User: The target is a phosphodiesterase from Buchananella hordeovulneris.

Target sequence: MNQRLLSELANFDYYPRAAARMLDLALAGESVADMLVQQSTSIDDEAVRRHLNAMVLTPTRLLLLHVDDLDDEAGAIVVSTDAVALSEISALRVSHGLRDPEGPHGGELTEVTLSIGWRSTRQIEVQPKSCGDPECVAEHGWGGVLLNEDVMVRVTAAADGAAQVRRTSEFAAQLARATAGKR

Starting minibinder: GSLRLEVDLRFDEDNPDILILTLRDANGNEREVTADIPESEFDYFGDYEFEVDFKENTATLRKIPR

The two are predicted to dock like this:
């Protein structure tokens, strides 16, 4: 097993060995160029739920990992991995929140949002358009909706700490570099 | 009825004002339709309503406001 996977995941104490093993399977022998791990917490009614997300950049792919608790079974989890070829990444948006951007401190990074979109086959449904007149025989064309599919990571200094914000910005820069020549 | 399609998007290599939509039906038949939308105006993270004319192989897109 790639040792960087476990060392990064172990910092979060949320099933790190299981997550590392599943991510290592998805890694399929590639090297780890960069890795970002983020734990988040959500509150659903009176339940506190923990989530673990990881991104792994390889020479050829972006790997995405998500760990969830199973609702009906204590100690049980689902670990999901996705693999996206770097050549399939069509859009990368990085938003930086800055405090005092022109001040004497040169700006303080307080937030990073990373949005990643990729070229993928999407399923859509189209239907004949009508004017609402049941007796109308005019051809009105076909209409549908094209919804974007993406992944978004938002990290703030207030919620996640300044170190995690910097780490996310560094990961975004490495991802931007890895995709810059692929289009 | 409605049609269920798969779609891939790309801008034309020679003309960045033309978006090419490759539509594929359940039987694997493909067709390309085009929309006149400059790449500079296309929001890769936006949602769009689209209207397709299968006779002319053209489409129009309108961004859904957030």
């Amino acid at each position: 097993m790639n040792q960087r996977l476990l060392s990064e995941l172990a910092n979060f104490d949320y099933y790190p060995r299981a997550a590392a093993r599943m991510l290592d399977l998805a890694l399929a022998g590639e090297s780890v160029a960069d890795m970002l791990v983020q734990q988040s917490t959500s509150i659903d009614d009176e339940a506190v739920r923990r989530h673990l997300n990881a991104m792994v950049l390889t020479p050829t792919r972006l790997l995405l990992l998500h760990v969830d608790d199973l609702d009906d079974e204590a100690g049980a989890i689902v670990v999901s991995t996705d693999a996206v070829a770097l050549s399939e990444i069509s859009a990368l948006r990085v938003s930086h929140g800055l405090r005092d951007p022109e001040g004497p401190h040169g700006g303080e990074l307080t937030e990073v949002t990373l949005s990643i979109g990729w070229r993928s086959t999407r399923q859509i449904e189209v239907q004949p358009k009508s004017c609402g007149d049941p007796e109308c025989v005019a051809e009105h064309g076909w209409g549908g909706v094209l919804l974007n599919e993406d992944v978004m990571v938002r990290v703030t200094a207030a919620a996640d700490g300044a170190a995690q914000v910097r780490r996310t910005s560094e990961f975004a820069a490495q991802l931007a570099r890895a995709t810059a020549g692929k289009r | 009825g409605s049609l269920r399609l798969e779609v891939d998007l790309r801008f034309d290599e020679d003309n960045p004002d033309i978006l090419i939509l490759t539509l594929r039906d359940a039987n694997g038949n493909e067709r390309e339709v085009t929309a006149d939308i400059p790449e500079s105006e296309f929001d890769y993270f936006g949602d769009y309503e689209f209207e397709v004319d299968f006779k002319e192989n053209t489409a129009t897109l309108r961004k859904i406001p957030r």

All structures and binding outcomes here are computed predictions, and none has been measured.

Does mutating the binder's serine 2 to threonine undermine what the starting design does well?

Expert: No, it is predicted to build on it, and this variant becomes the template. Ser2, in a loop, hydrogen-bonds to the target's Glu125 and touches Gln127, while Thr2 only rests against Glu125. The binder's Arg4 gains a salt bridge to Glu125, which may explain the improvement.

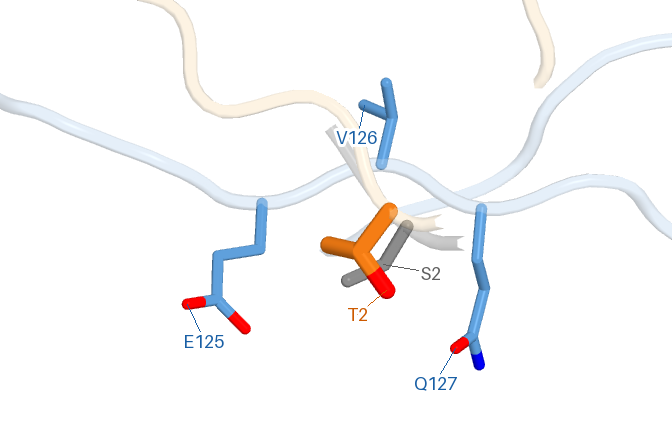
Serine 2 to threonine beside the target's Glu125, Val126 and Gln127, with the old side chain gray, the new one orange and target residues blue. Here and below, any dashes link polar atoms that lie close in one sampled model; only those that persist from model to model count as bonds in the text.

User: Is threonine 2 to tryptophan a stronger binder, a weaker one, or no change?

Expert: Weaker, by prediction. The large ring reaches beyond the target's Glu125 to Val126 and Gln127, but the binder's Arg66 loses its salt bridge to the target's Asp150. Covering more surface here apparently does not make up for losses elsewhere.

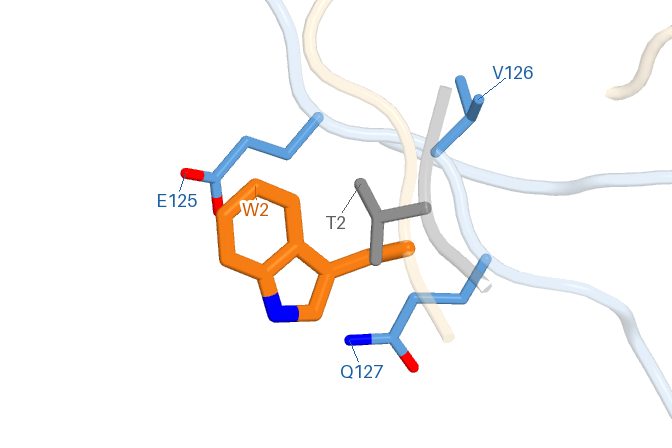
Threonine 2 to tryptophan, with the target's Glu125, Val126 and Gln127.

User: Does leucine 5 to aspartate make the association less stable?

Expert: Yes, far less stable in the model, which finds no reliable binding arrangement. Leu5, in the binder's first strand, pairs backbones with the target's Ile124 and leans on Val126. Aspartate probably suffers by putting a charge against that greasy side chain, and it also favors strands poorly.

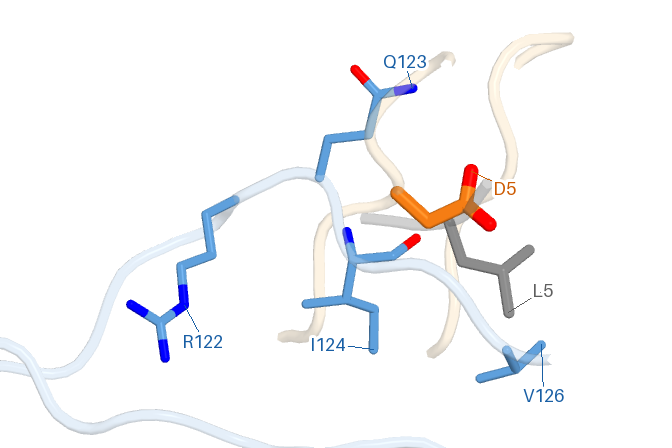
Leucine 5 to aspartate, overlaid on the template's pose near the target's Ile124 and Val126.

User: Does tyrosine 44 to proline undermine the template?

Expert: No, the prediction improves, and Pro44 is carried forward. Both residues sit against the target's Ala91. The binder's Val7 gains contact with the target's Leu146, although the binder's Phe45 gives up a backbone hydrogen bond. Proline may help by stiffening this loop.

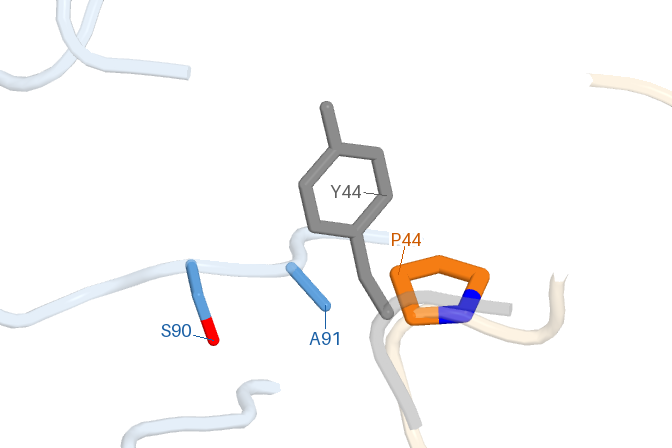
Tyrosine 44 to proline, with the target's Ser90 and Ala91.

User: Where would you put phenylalanine 45 to histidine together with aspartate 47 to tryptophan: stronger, weaker or unchanged?

Expert: Predicted to be much weaker, with no trustworthy docking. In the template, Phe45 nestles among the target's Ala91, Leu92, Arg93, Ser115, Ile116 and Gly117, while Asp47 touches Leu147 and hydrogen-bonds to the backbone of Asn148. Histidine is more polar than phenylalanine and tryptophan far bulkier than aspartate, so either could be responsible.

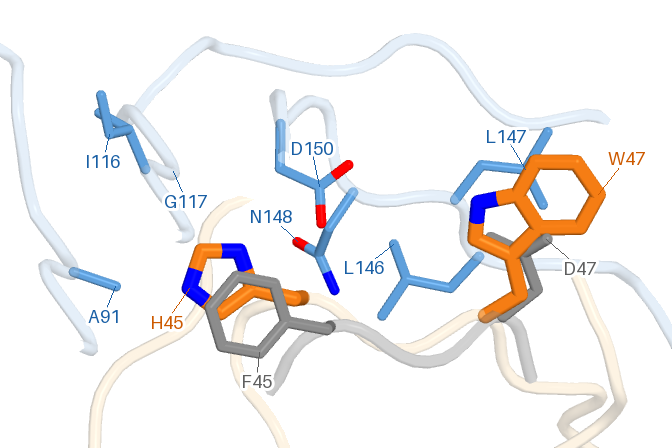
Phenylalanine 45 to histidine and aspartate 47 to tryptophan, with target residues including Ala91, Ile116, Leu147 and Asn148.

User: Does leucine 21 to asparagine destabilize the complex?

Expert: Yes, predicted stability falls. Neither residue, in the binder's second strand, makes lasting contact with the target, yet the binder's Leu5 and Phe50 both lose the target's Val126. A polar residue here may unsettle the fold that positions them.

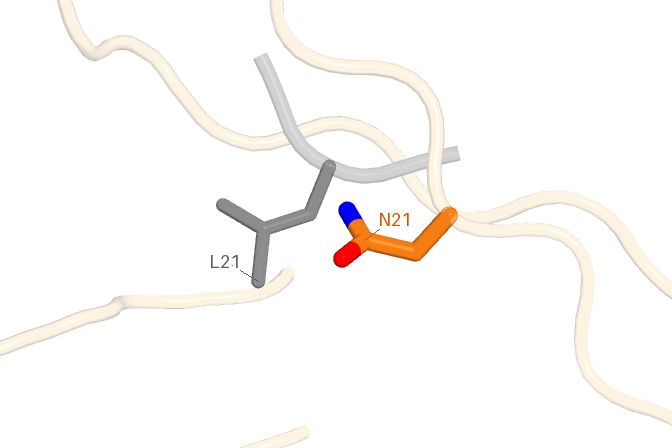
Leucine 21 to asparagine, with no target residue near enough to draw.

User: Does glutamate 6 to aspartate undercut the template?

Expert: Yes, it is predicted to. Glu6, in the first strand, forms a salt bridge with the target's Arg122, whereas Asp6 lies against Thr121 instead. The charge is the same, but the shorter side chain seems unable to reach its partner.

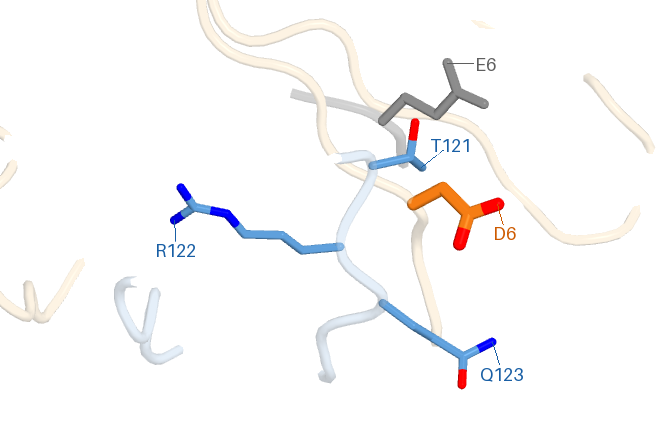
Glutamate 6 to aspartate, with the target's Thr121, Arg122 and Gln123.

User: How does glutamate 6 to threonine, combined with leucine 21 to asparagine, compare?

Expert: It is a weaker predicted binder. Thr6 touches the target's Thr121 and hydrogen-bonds to Gln123, but the Arg122 salt bridge is gone. Asn21 stays off the interface and is already unfavorable alone, so threonine's share is unclear.

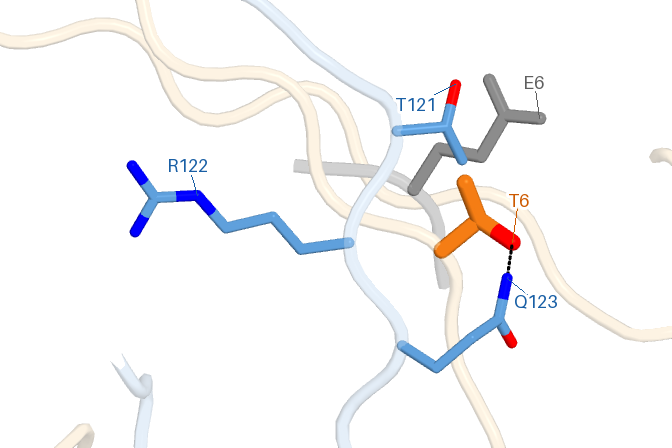
Glutamate 6 to threonine, with the target's Thr121, Arg122 and Gln123.

User: Is the association less stable with leucine 9 to tyrosine and glutamate 51 to aspartate?

Expert: Yes, in the model it is. Tyr9 keeps leucine's contact with the target's Leu146 and adds Arg119 and a hydrogen bond to Asn148. Asp51, in the fourth strand, keeps the salt bridge to the target's Lys129 but loses Gly141. The binder's Arg62 also comes near Lys129, a possible repulsion. Neither mutation can be singled out.

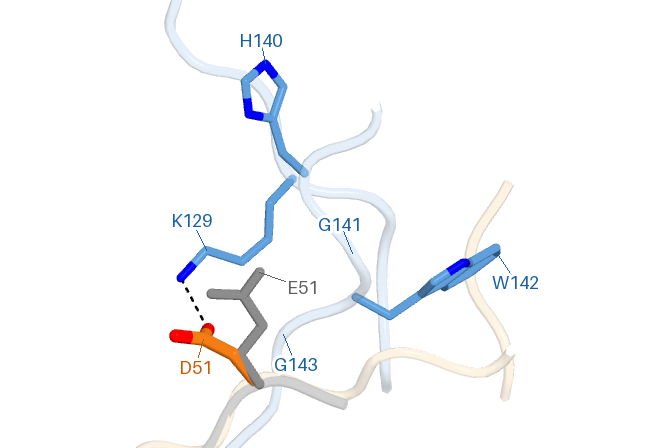
Glutamate 51 to aspartate, with the target's Lys129 and Gly141.

User: Do aspartate 8 to threonine and arginine 66 to lysine undermine the template?

Expert: Yes, the pair is predicted to set it back. Asp8 only grazes the target's Arg119, and Thr8 gains a hydrogen bond to Thr121. However, Arg66 has a salt bridge to the target's Asp150 and a hydrogen bond to the Asn148 backbone, while Lys66 merely brushes Asp150. Losing those two links is a plausible cause, though it is not isolated.

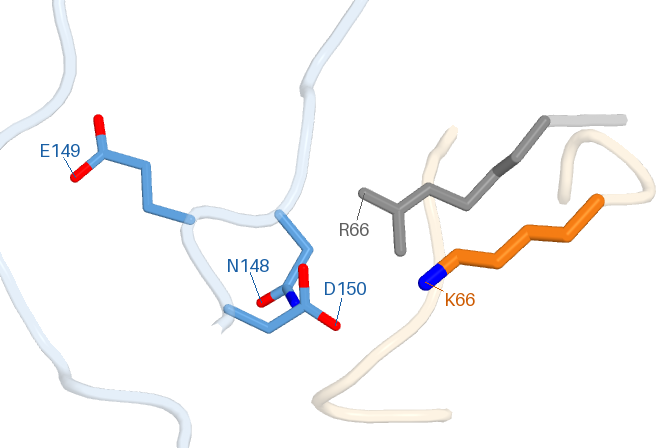
Arginine 66 to lysine, with the target's Asn148, Glu149 and Asp150.

User: Stronger, weaker or unchanged for glutamate 6 to asparagine?

Expert: Weaker, the model says. Neutral Asn6 trades the salt bridge with the target's Arg122 for contact with Thr121. Aspartate and threonine lose that bridge too, suggesting this position needs both glutamate's length and its charge.

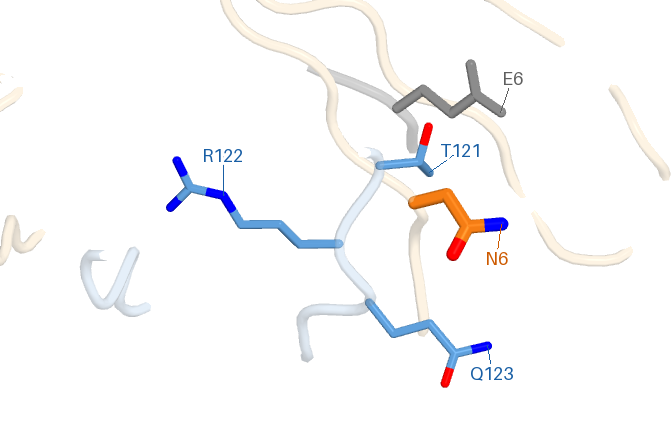
Glutamate 6 to asparagine, with the target's Thr121, Arg122 and Gln123.

User: Do leucine 5 to tyrosine and glutamate 51 to isoleucine loosen the association?

Expert: No, it is predicted to become more stable, and the template takes on both mutations. Tyr5 preserves the backbone pairing with the target's Ile124 and the contact with Val126. Ile51 gives up the Lys129 salt bridge but still touches Gly141. Both residues suit strands, which may help, but the contacts neither explain the gain nor divide the credit.

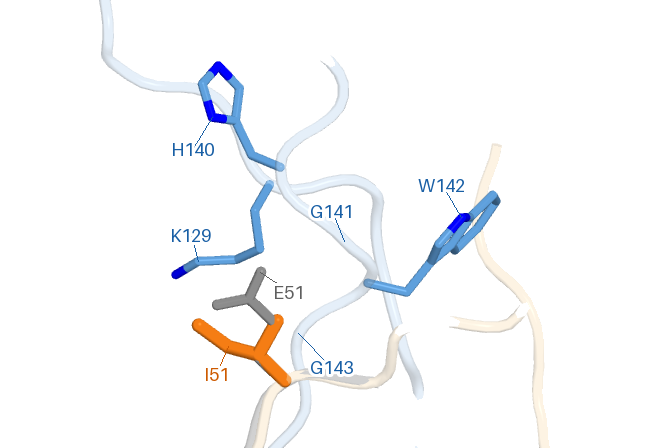
Glutamate 51 to isoleucine, with the target's Lys129 and Gly141.

User: Does isoleucine 51 to valine erode what the template does well?

Expert: No, it keeps pace in the prediction, and Ile51 stays. Valine retains contact with the target's Gly141 and also touches Lys129. These two branched, nonpolar side chains appear to serve about equally well.

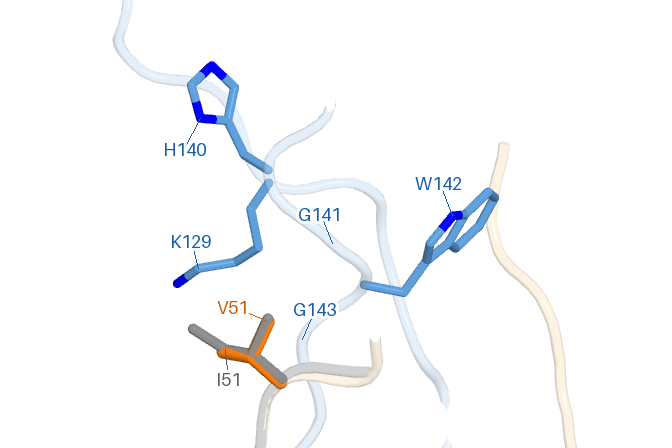
Isoleucine 51 to valine, with the target's Lys129 and Gly141.

User: How would you class tyrosine 5 to leucine with aspartate 47 to isoleucine?

Expert: As a far weaker predicted binder, with no dependable placement on the target. Leucine at position 5 makes the same contacts as tyrosine in earlier templates, so suspicion falls on Ile47, whose side chain cannot hydrogen-bond to the target's Asn148 backbone. That remains an inference, since both positions change.

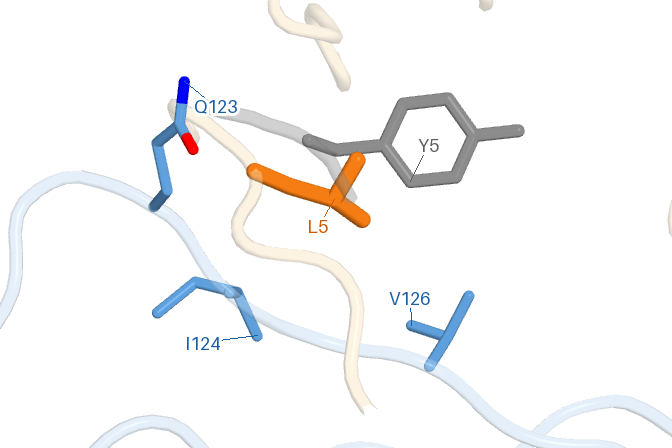
Tyrosine 5 to leucine, overlaid on the template's pose near the target's Ile124 and Val126.

User: Does phenylalanine 45 to valine make the complex less stable?

Expert: Yes, modelled stability drops sharply. Phe45 spans the target's Ala91 to Arg93, Ser115 to Gly117, and Asp150, while Val45 holds on to none of them. The binder shifts, and its Glu6 loses the salt bridge to the target's Arg122. The large ring appears to be an anchor that a small nonpolar residue cannot replace.

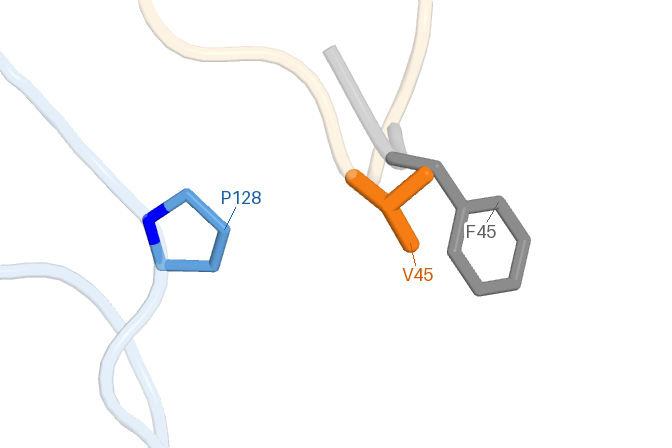
Phenylalanine 45 to valine, with the earlier binder overlaid on the new pose and the target's Pro128 drawn.

User: Does tyrosine 48 to isoleucine undermine the template?

Expert: Yes, severely, according to the prediction. Both residues, in the fourth strand, pair backbones with the target's Leu146, and the only loss is a backbone hydrogen bond from the binder's Val7 to the target's Arg119. That hardly explains so large a drop. The ring may support the binder's own structure.

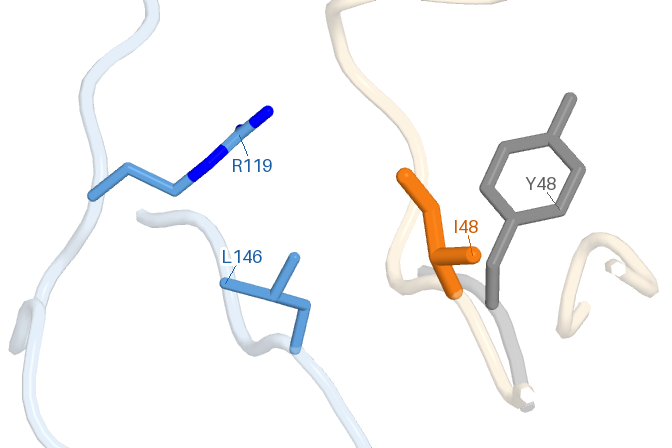
Tyrosine 48 to isoleucine, with the target's Arg119 and Leu146.

User: Is phenylalanine 50 to tyrosine stronger, weaker or the same?

Expert: Far weaker by prediction, with no credible bound arrangement. Phe50 pairs backbones with the target's Gly144 and presses into a nonpolar patch that includes Ile124, Val126, Val145 and Leu146. Tyrosine adds only a hydroxyl, which probably finds neither room nor a hydrogen-bonding partner there.

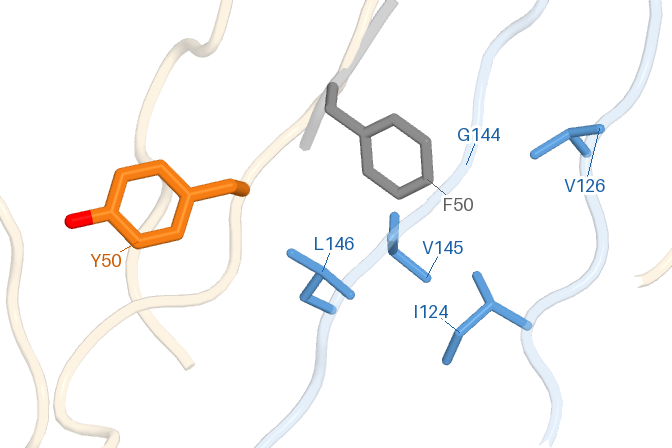
Phenylalanine 50 to tyrosine, overlaid on the template's pose with the target's Ile124, Val126, Gly144, Val145 and Leu146.

User: Which design is best overall, and what does this target want?

Expert: The best carries serine 2 to threonine, leucine 5 to tyrosine, tyrosine 44 to proline and glutamate 51 to isoleucine. It is predicted to bind far better than the starting design, with a confidently modelled interface.

Final sequence: GTLRYEVDLRFDEDNPDILILTLRDANGNEREVTADIPESEFDPFGDYEFIVDFKENTATLRKIPR

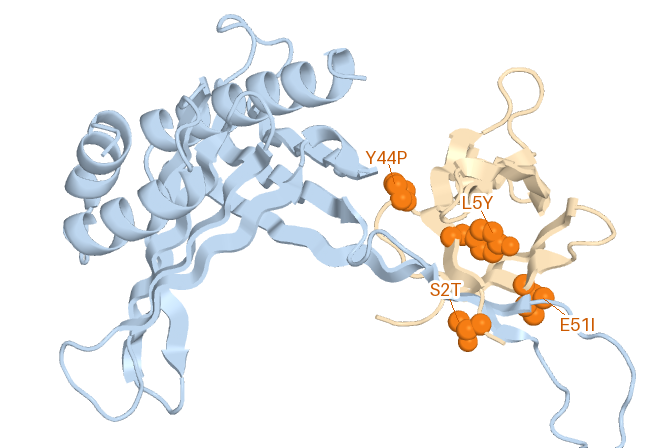
The final complex, with the target pale blue, the binder pale orange and side chains that differ from the start as orange spheres.

The predictions favor two binder strands pairing with the target's backbone: Leu3 and Tyr5 along the target's Val126 and Ile124, and Tyr48, Phe50 and Val52 along its Leu146, Gly144 and Trp142. The binder's main anchors appear to be phenylalanines at 45 and 50, with tyrosine retained at 48 and leucine at 21 away from the interface.

Around these, the predictions favor the binder's Glu6 reaching the target's Arg122, Arg4 meeting Glu125 and, less certainly, Asp47 and Arg66 holding the Asn148 backbone, with Arg66 also pairing with Asp150. Threonine suits binder position 2, proline 44, leucine or tyrosine 5, and isoleucine or valine 51.

They disfavor tryptophan at 2, aspartate at 5, a shorter side chain at 6, asparagine at 21, a small side chain at 45, isoleucine at 48 and even one added hydroxyl at 50.